The target was the Ig-like domain-containing cytochrome c-type biogenesis protein H from an FCB group bacterium: MSPSAEQASAETAPDEAGAISGTIRLSPEFKTRVPGNAYLYLIARERADGGPPYALKRVPLPQFPYSFTMGQADVGQMFGDGIVMAEIPEMYLIARIDQDGMAMAQPGDLEGTCLQNPIAGGARNLEIVINRAY

The starting design was a 64-residue minibinder: SRRAREEYLQSVRSFLGAMGVPAELIRAYKRGEPDARREILDWLKRNVSGPAADAFIREFERAQ

Predicted structure:
Amino acid sequence: MSPSAEQASAETAPDEAGAISGTIRLSPEFKTRVPGNAYLYLIARERADGGPPYALKRVPLPQFPYSFTMGQADVGQMFGDGIVMAEIPEMYLIARIDQDGMAMAQPGDLEGTCLQNPIAGGARNLEIVINRAY
Amino acid sequence: SRRAREEYLQSVRSFLGAMGVPAELIRAYKRGEPDARREILDWLKRNVSGPAADAFIREFERAQ
């Protein structure tokens, strides 16, 4: 009854193999600047400087450090079956605290870039520090 | 369900924002203004490119 044997079988399924995971931290200098009704956006996108996201996750502002997972469920439903996260060879992950509830970067938004960028589907132990104001 | 549809539409608007679509177009789209969808498609075709953009544009056209 080893947990490893049973979990390994379930956790190595192709759908789960594409998920990316890690931790988001808030730089101490911004701890008092976060709006009370903000959202945290995780954006996995095609290019370093912007461009179309493959996957996007929007959560009410959590406590930091925040452990995250992004998987196939976070790939835009509007893509249908056209984008499979496990098969993406290169994407750029950022985290943004969005003050107005829209994913568009605006003055006053706080952002961090994943230290390991660029990443492939299935990347683990990713680190993002929200450390700049837009 | 209504909740699922609202979550889907919020997701679409979030993707549009992340691609840099002007906020006024996204707001017009949210309000259901008649030309908003076409203007967003035109903007996307002029301003974003690549396989992910092509996939988004294809599905955005199909959905409505």
């Amino acid at each position: 009854m080893s947990p490893s044997a049973e979990q390994a079988s379930a956790e190595t399924a192709p759908d789960e193999a594409g998920a990316i995971s890690g931790t988001i931290r808030l730089s101490p200098e911004f701890k008092t600047r976060v709006p009370g009704n903000a959202y945290l956006y995780l954006i996995a996108r095609e290019r370093a400087d912007g461009g179309p996201p493959y996957a996007l996750k929007r959560v009410p502002l959590p406590q930091f450090p925040y452990s995250f997972t992004m998987g196939q469920a976070d790939v835009g439903q509007m893509f249908g079956d056209g984008i499979v996260m496990a098969e993406i060879p290169e994407m750029y992950l950022i985290a943004r605290i969005d003050q107005d509830g829209m994913a568009m970067a605006q003055p006053g938004d706080l952002e961090g870039t994943c230290l390991q960028n660029p990443i492939a589907g299935g990347a683990r132990n990713l680190e993002i520090v929200i450390n700049r104001a837009y | 369900s209504r909740r699922a549809r609202e979550e889907y539409l919020q997701s679409v608007r979030s993707f549009l924002g992340a691609m840099g679509v002007p906020a006024e177009l996204i707001r017009a789209y949210k309000r259901g203004e008649p030309d908003a969808r076409r203007e967003i498609l035109d903007w996307l075709k002029r301003n974003v490119s690549g396989p992910a953009a092509d996939a988004f544009i294809r599905e955005f056209e199909r959905a409505q």

The site centered on target residues Pro52 to Leu56 and a loop bearing Met78 and Phe79. The binder covered this largely hydrophobic surface with helices 1 and 4, while helix 2 reached target Met102. All structures and outcomes here were computed by a predictive model, not measured, and real binding may differ. Each variant was compared with the parent sequence, the best design up to that point.

E59Q removed the charge from a helix 4 glutamate that lay against target Met78 and Phe79. It made essentially no difference to predicted binding, and the parent sequence was kept. Glutamine touched the same residues, suggesting that this contact did not need a charge.

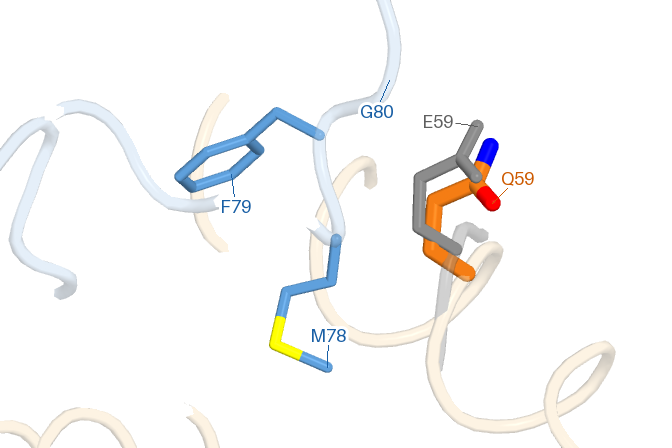
E59Q is shown beside target Met78 and Phe79, with the old side chain gray, the new one orange and target residues blue. Throughout, dashed lines are the polar contacts of just the one model drawn; the description keeps to bonds found in a majority of the models.

A18R/G20A changed binder Ala18, which rested on target Ile43 and Pro53, and loop residue Gly20, which grazed target Met104. For predicted binding, the pair was highly detrimental and was discarded. The binder could not be placed reliably. Arginine may have crowded a nonpolar contact, or the loop may have needed glycine's flexibility.

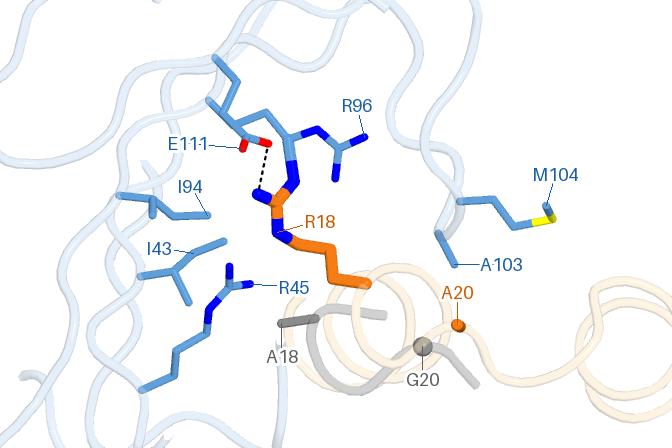
A18R/G20A is shown with target Ile43, Ala103 and Met104.

F15L/G50K replaced Phe15 of helix 1, nestled against target Pro53 to Leu56, Gly76 and Met78, and loop residue Gly50, which brushed target Glu46. The variant was expected to bind far less tightly than the parent sequence and was dropped. No dependable complex emerged. Loss of the central aromatic ring was a plausible cause, but could not be separated from the added lysine.

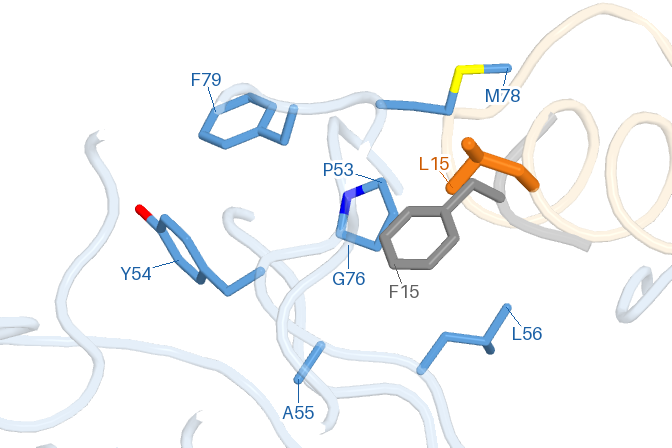
F15L is shown among target Pro53, Leu56, Gly76 and Met78.

V21F/E59V altered loop residue Val21, just within reach of target Met104, and Glu59, beside target Met78 and Phe79. Under these substitutions, computed affinity fell sharply, and neither was kept. The binding geometry was too uncertain to show why.

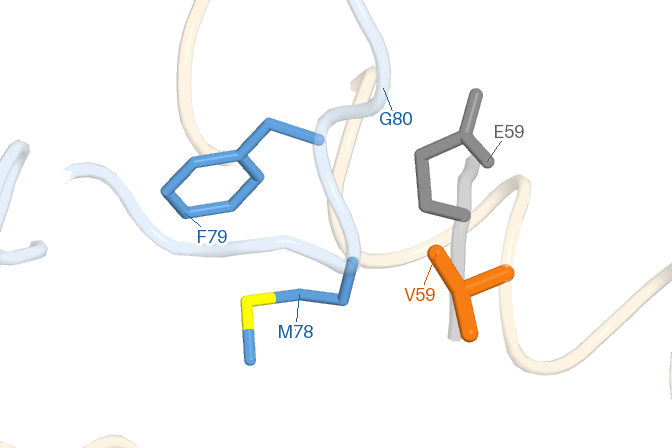
E59V is shown next to target Met78, Phe79 and Gly80.

S14Q lengthened a helix 1 serine that hydrogen-bonded to target Tyr41 and touched Leu56. The predicted verdict was essentially unchanged binding, so the parent sequence stood. Gln14 still met target Leu56 but lacked the hydrogen bond, and binder Gln10 left target Arg58. The serine's bond was apparently dispensable.

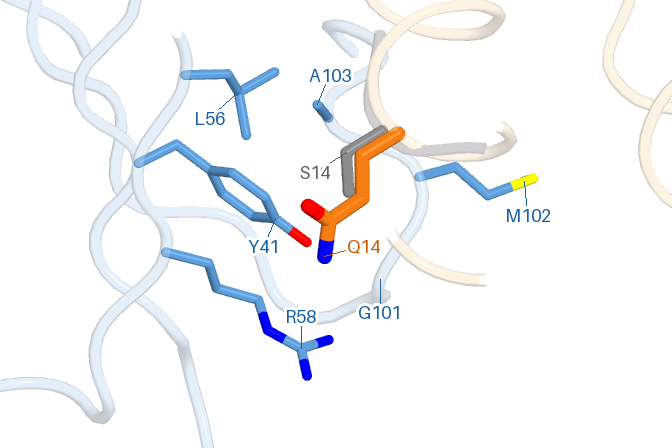
S14Q is shown with target Tyr41, Leu56 and Arg58.

S14D/M19F changed the same serine together with Met19, which touched target Pro52 from helix 1. The pair was predicted to improve binding greatly, and this variant became the parent sequence. Asp14 kept the serine's contacts, packed against target Tyr41 and formed a salt bridge with Arg58. Phe19 spanned target Pro52, Pro53 and Phe79. Charge pairing and the fit of an aromatic face against proline rings could both have contributed.

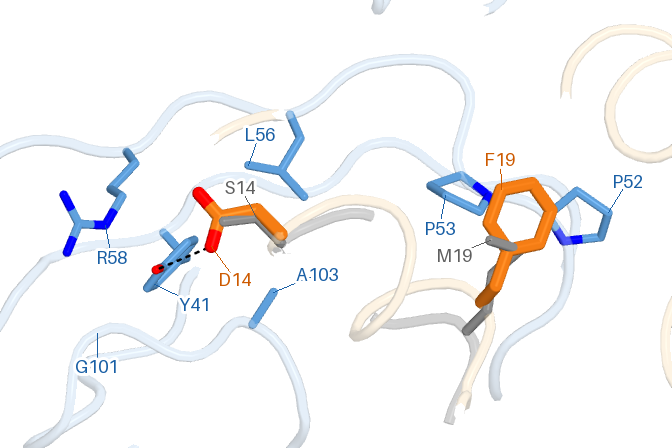
S14D/M19F is shown with target Tyr41, Pro52, Pro53 and Arg58.

F19I exchanged that ring, with its contacts to target Pro52, Pro53 and Phe79, for a branched aliphatic side chain. As far as modelled binding went, it was strongly detrimental, and Phe19 stayed. Isoleucine reached only target Pro52, as methionine had. Hydrophobicity alone seemed insufficient without the ring's breadth.

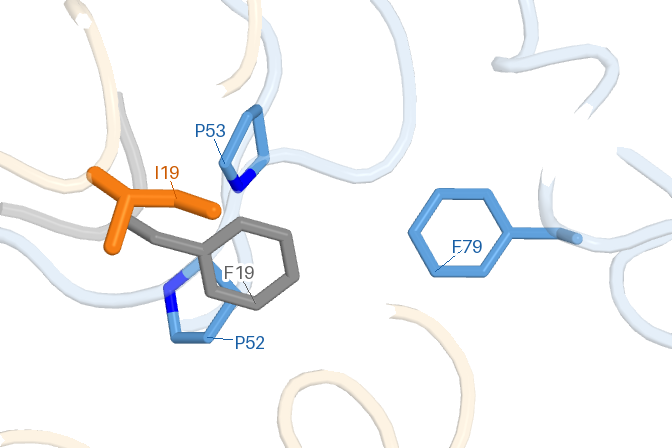
F19I is shown against target Pro52, Pro53 and Phe79.

F15L/E59L placed leucines at binder Phe15, between the target's Leu56 strand and Met78 loop, and at Glu59, which lay along that loop. The variant was predicted to bind much more weakly than the parent sequence and was rejected. Its position on the target was unresolved. Both variants containing Leu15 had now fared badly, casting suspicion on that substitution without isolating it.

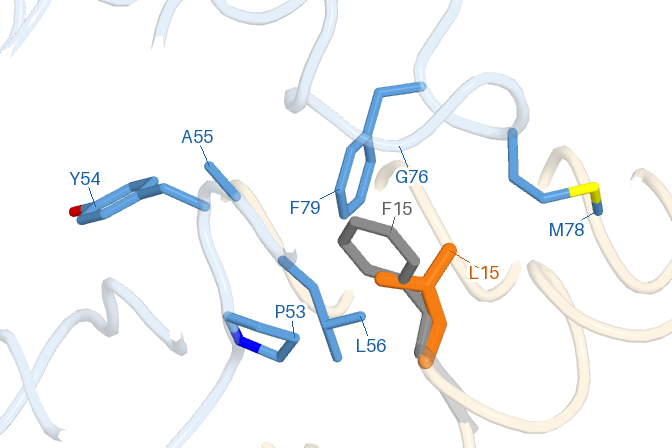
F15L is shown with target Pro53, Leu56, Met78 and Phe79.

S11G/G17A changed two helix 1 residues with only glancing contacts, Ser11 to target Met78 and Gly17 to target Ala103 and Met104. Under this pair, predicted affinity went down, and the parent sequence remained. Ala17 settled against target Ala103, but the salt bridge from binder Asp14 disappeared, as did the contact between binder Ile26 and target Met102. Glycine may have loosened the helix, or the added methyl group may have displaced it.

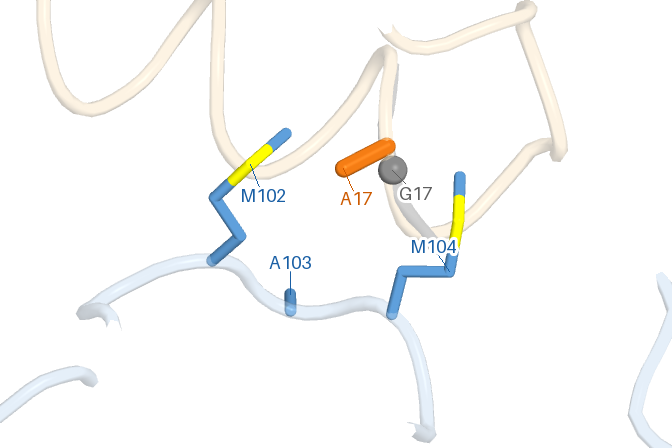
G17A is shown near target Met102, Ala103 and Met104.

A53G removed a helix 4 methyl group that only skimmed target Pro52. The computed verdict was reduced binding, so alanine was retained. Glycine made the same marginal contact, leaving the loss unexplained at the interface, although its lower helix propensity may have mattered.

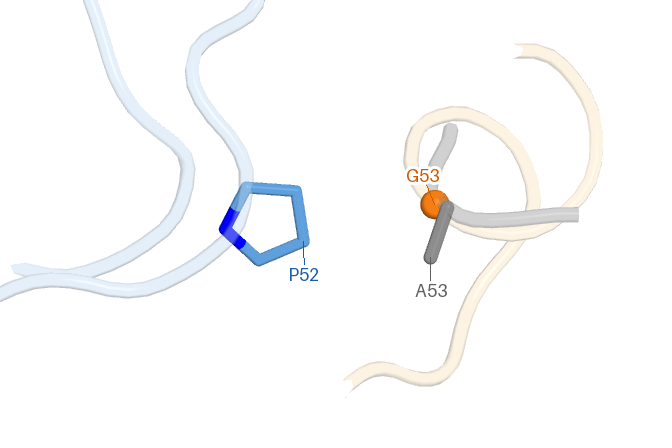
A53G is shown beside target Pro52.

F15Y/F19Y added hydroxyl groups to binder Phe15, seated by target Leu56 and Met78, and Phe19, on target Pro52, Pro53 and Phe79. It was expected to impair binding and was not adopted. Tyr15 hydrogen-bonded to the target backbone at Leu56, Asp74 and Gly76 but lost Met78, while Tyr19 lost target Phe79. The new bonds perhaps failed to repay the cost of stripping water from the hydroxyls.

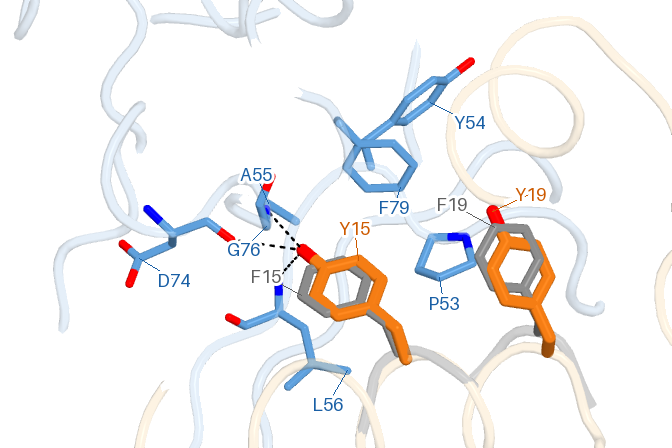
F15Y/F19Y is shown with target Pro53, Leu56, Asp74 and Gly76.

D14S/F15H replaced the aspartate paired with target Arg58 and the ring lodged between the target's strand and loop. In terms of expected binding, it was severely detrimental and was set aside. Ser14 bonded to target Tyr41 and the Gly101 backbone, and binder Gln10 also reached Gly101, but the salt bridge was gone. His15 kept only target Leu56 and Phe79. The lost charge, the smaller and more polar ring, or both could have been responsible.

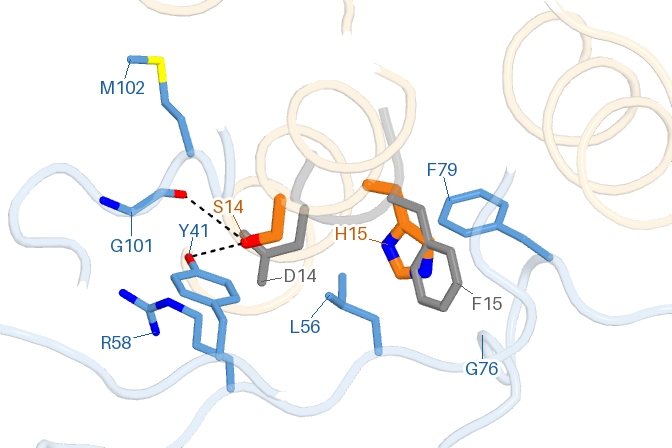
D14S/F15H is shown with target Tyr41, Leu56, Arg58 and Phe79.

I26V shortened the helix 2 isoleucine that leaned on target Met102. The variant was predicted to bind more tightly than the parent sequence and replaced it. Valine still touched Met102, while target Met78 exchanged its contact with binder Phe15 for one with Phe60. The smaller side chain may have let the binder settle differently, but the local contacts did not explain the gain.

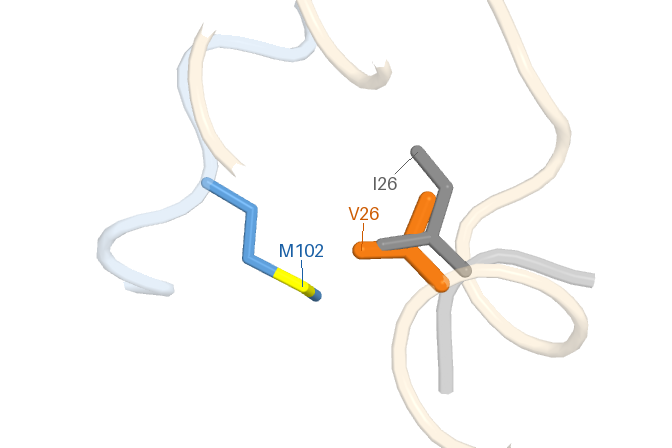
I26V is shown against target Met102.

S11R/A23E put charges at binder Ser11, then without a consistent partner, and at Ala23 of helix 2, which lightly touched target Met102, Met104 and Gln106. Under these substitutions, modelled affinity went up, and both were carried forward. Arg11 lay against target Asp74 and hydrogen-bonded to the backbone of Leu56, Ala73 and Asp74. Glu23 met target Met104 and bonded to Gln106, despite the like charge of nearby Asp100. Binder Ala52 also gained a backbone hydrogen bond to target Glu46, while some contacts elsewhere, including that of binder Phe60, lapsed. Arginine is well suited to reaching backbone carbonyls, but either substitution could have supplied the gain.

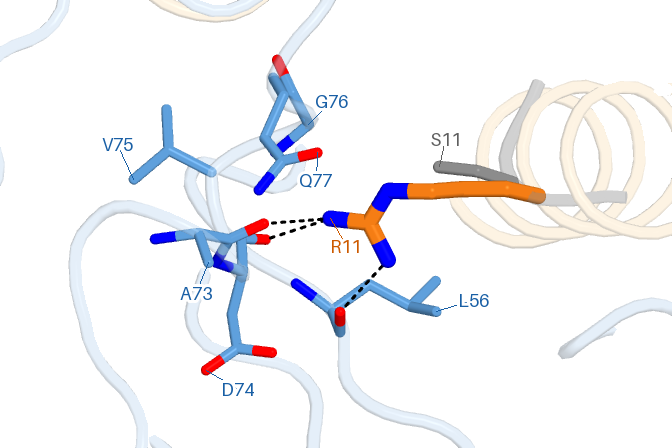
S11R is shown with target Leu56, Ala73 and Asp74.

A52M enlarged the helix 4 alanine tucked against target Glu46, Pro52 and Tyr54. The predicted verdict was weaker binding, and the substitution was dropped. Methionine extended to target Phe79 and Ile83 but lost Glu46, while binder Ala53 left target Pro52 and Arg11 lost its bond to target Ala73. The added bulk likely shifted helix 4 out of its close fit.

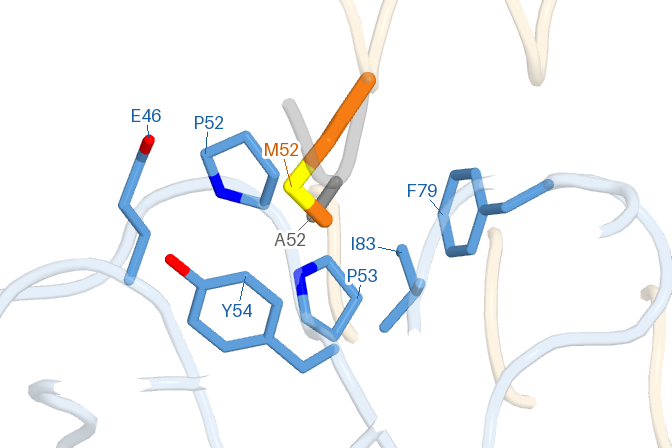
A52M is shown among target Glu46, Pro52, Tyr54, Phe79 and Ile83.

F15Y, now alone, modified the ring that contacted target Pro53, Ala55, Leu56 and Gly76. It was predicted to impair binding severely, and phenylalanine was kept. Tyr15 traded target Ala55 for Phe79 and formed none of its earlier hydrogen bonds. Binder Arg11 lost its bond to target Ala73 and its packing against Asp74, suggesting that the hydroxyl disturbed the neighboring interactions.

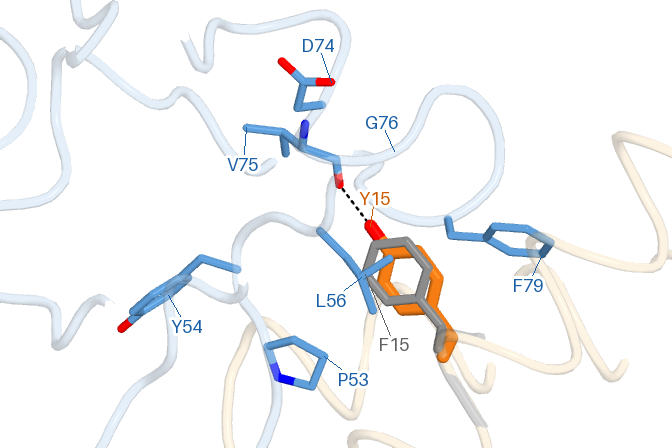
F15Y is shown with target Pro53, Leu56, Gly76 and Phe79.

The best design overall carried S11R/S14D/M19F/A23E/I26V and was predicted to bind far better than the starting design: SRRAREEYLQRVRDFLGAFGVPEELVRAYKRGEPDARREILDWLKRNVSGPAADAFIREFERAQ

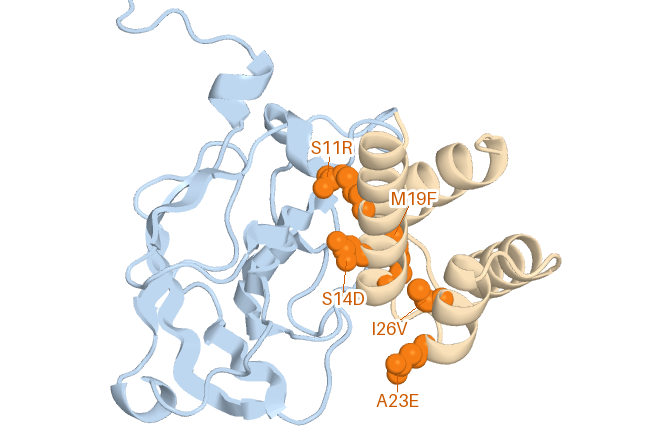
The final complex is shown with the target pale blue, the binder pale orange and the side chains that differ from the start as orange spheres.

The predictions favored an interface built on binder helix 1, with phenylalanine at position 15 against the target's Leu56 strand and at position 19 against target Pro52 and Pro53. Around this core they favored Asp14, facing target Tyr41 and Arg58, Arg11, reaching the target backbone, and Glu23, facing target Gln106, although each arrived with a second substitution. They preferred compact side chains at supporting positions: valine at 26 against target Met102, and alanine at 52 and 53 against target Pro52. Binder positions 14 and 59 tolerated glutamine in the starting design.

The predictions argued against tyrosine at 15, isoleucine at 19, methionine at 52 and glycine at 53. Leucine or histidine at 15, aliphatic residues at 59, glycine at 11, lysine at 50 and larger residues at 17, 18, 20 and 21 were also disfavored, but only on the evidence of paired substitutions.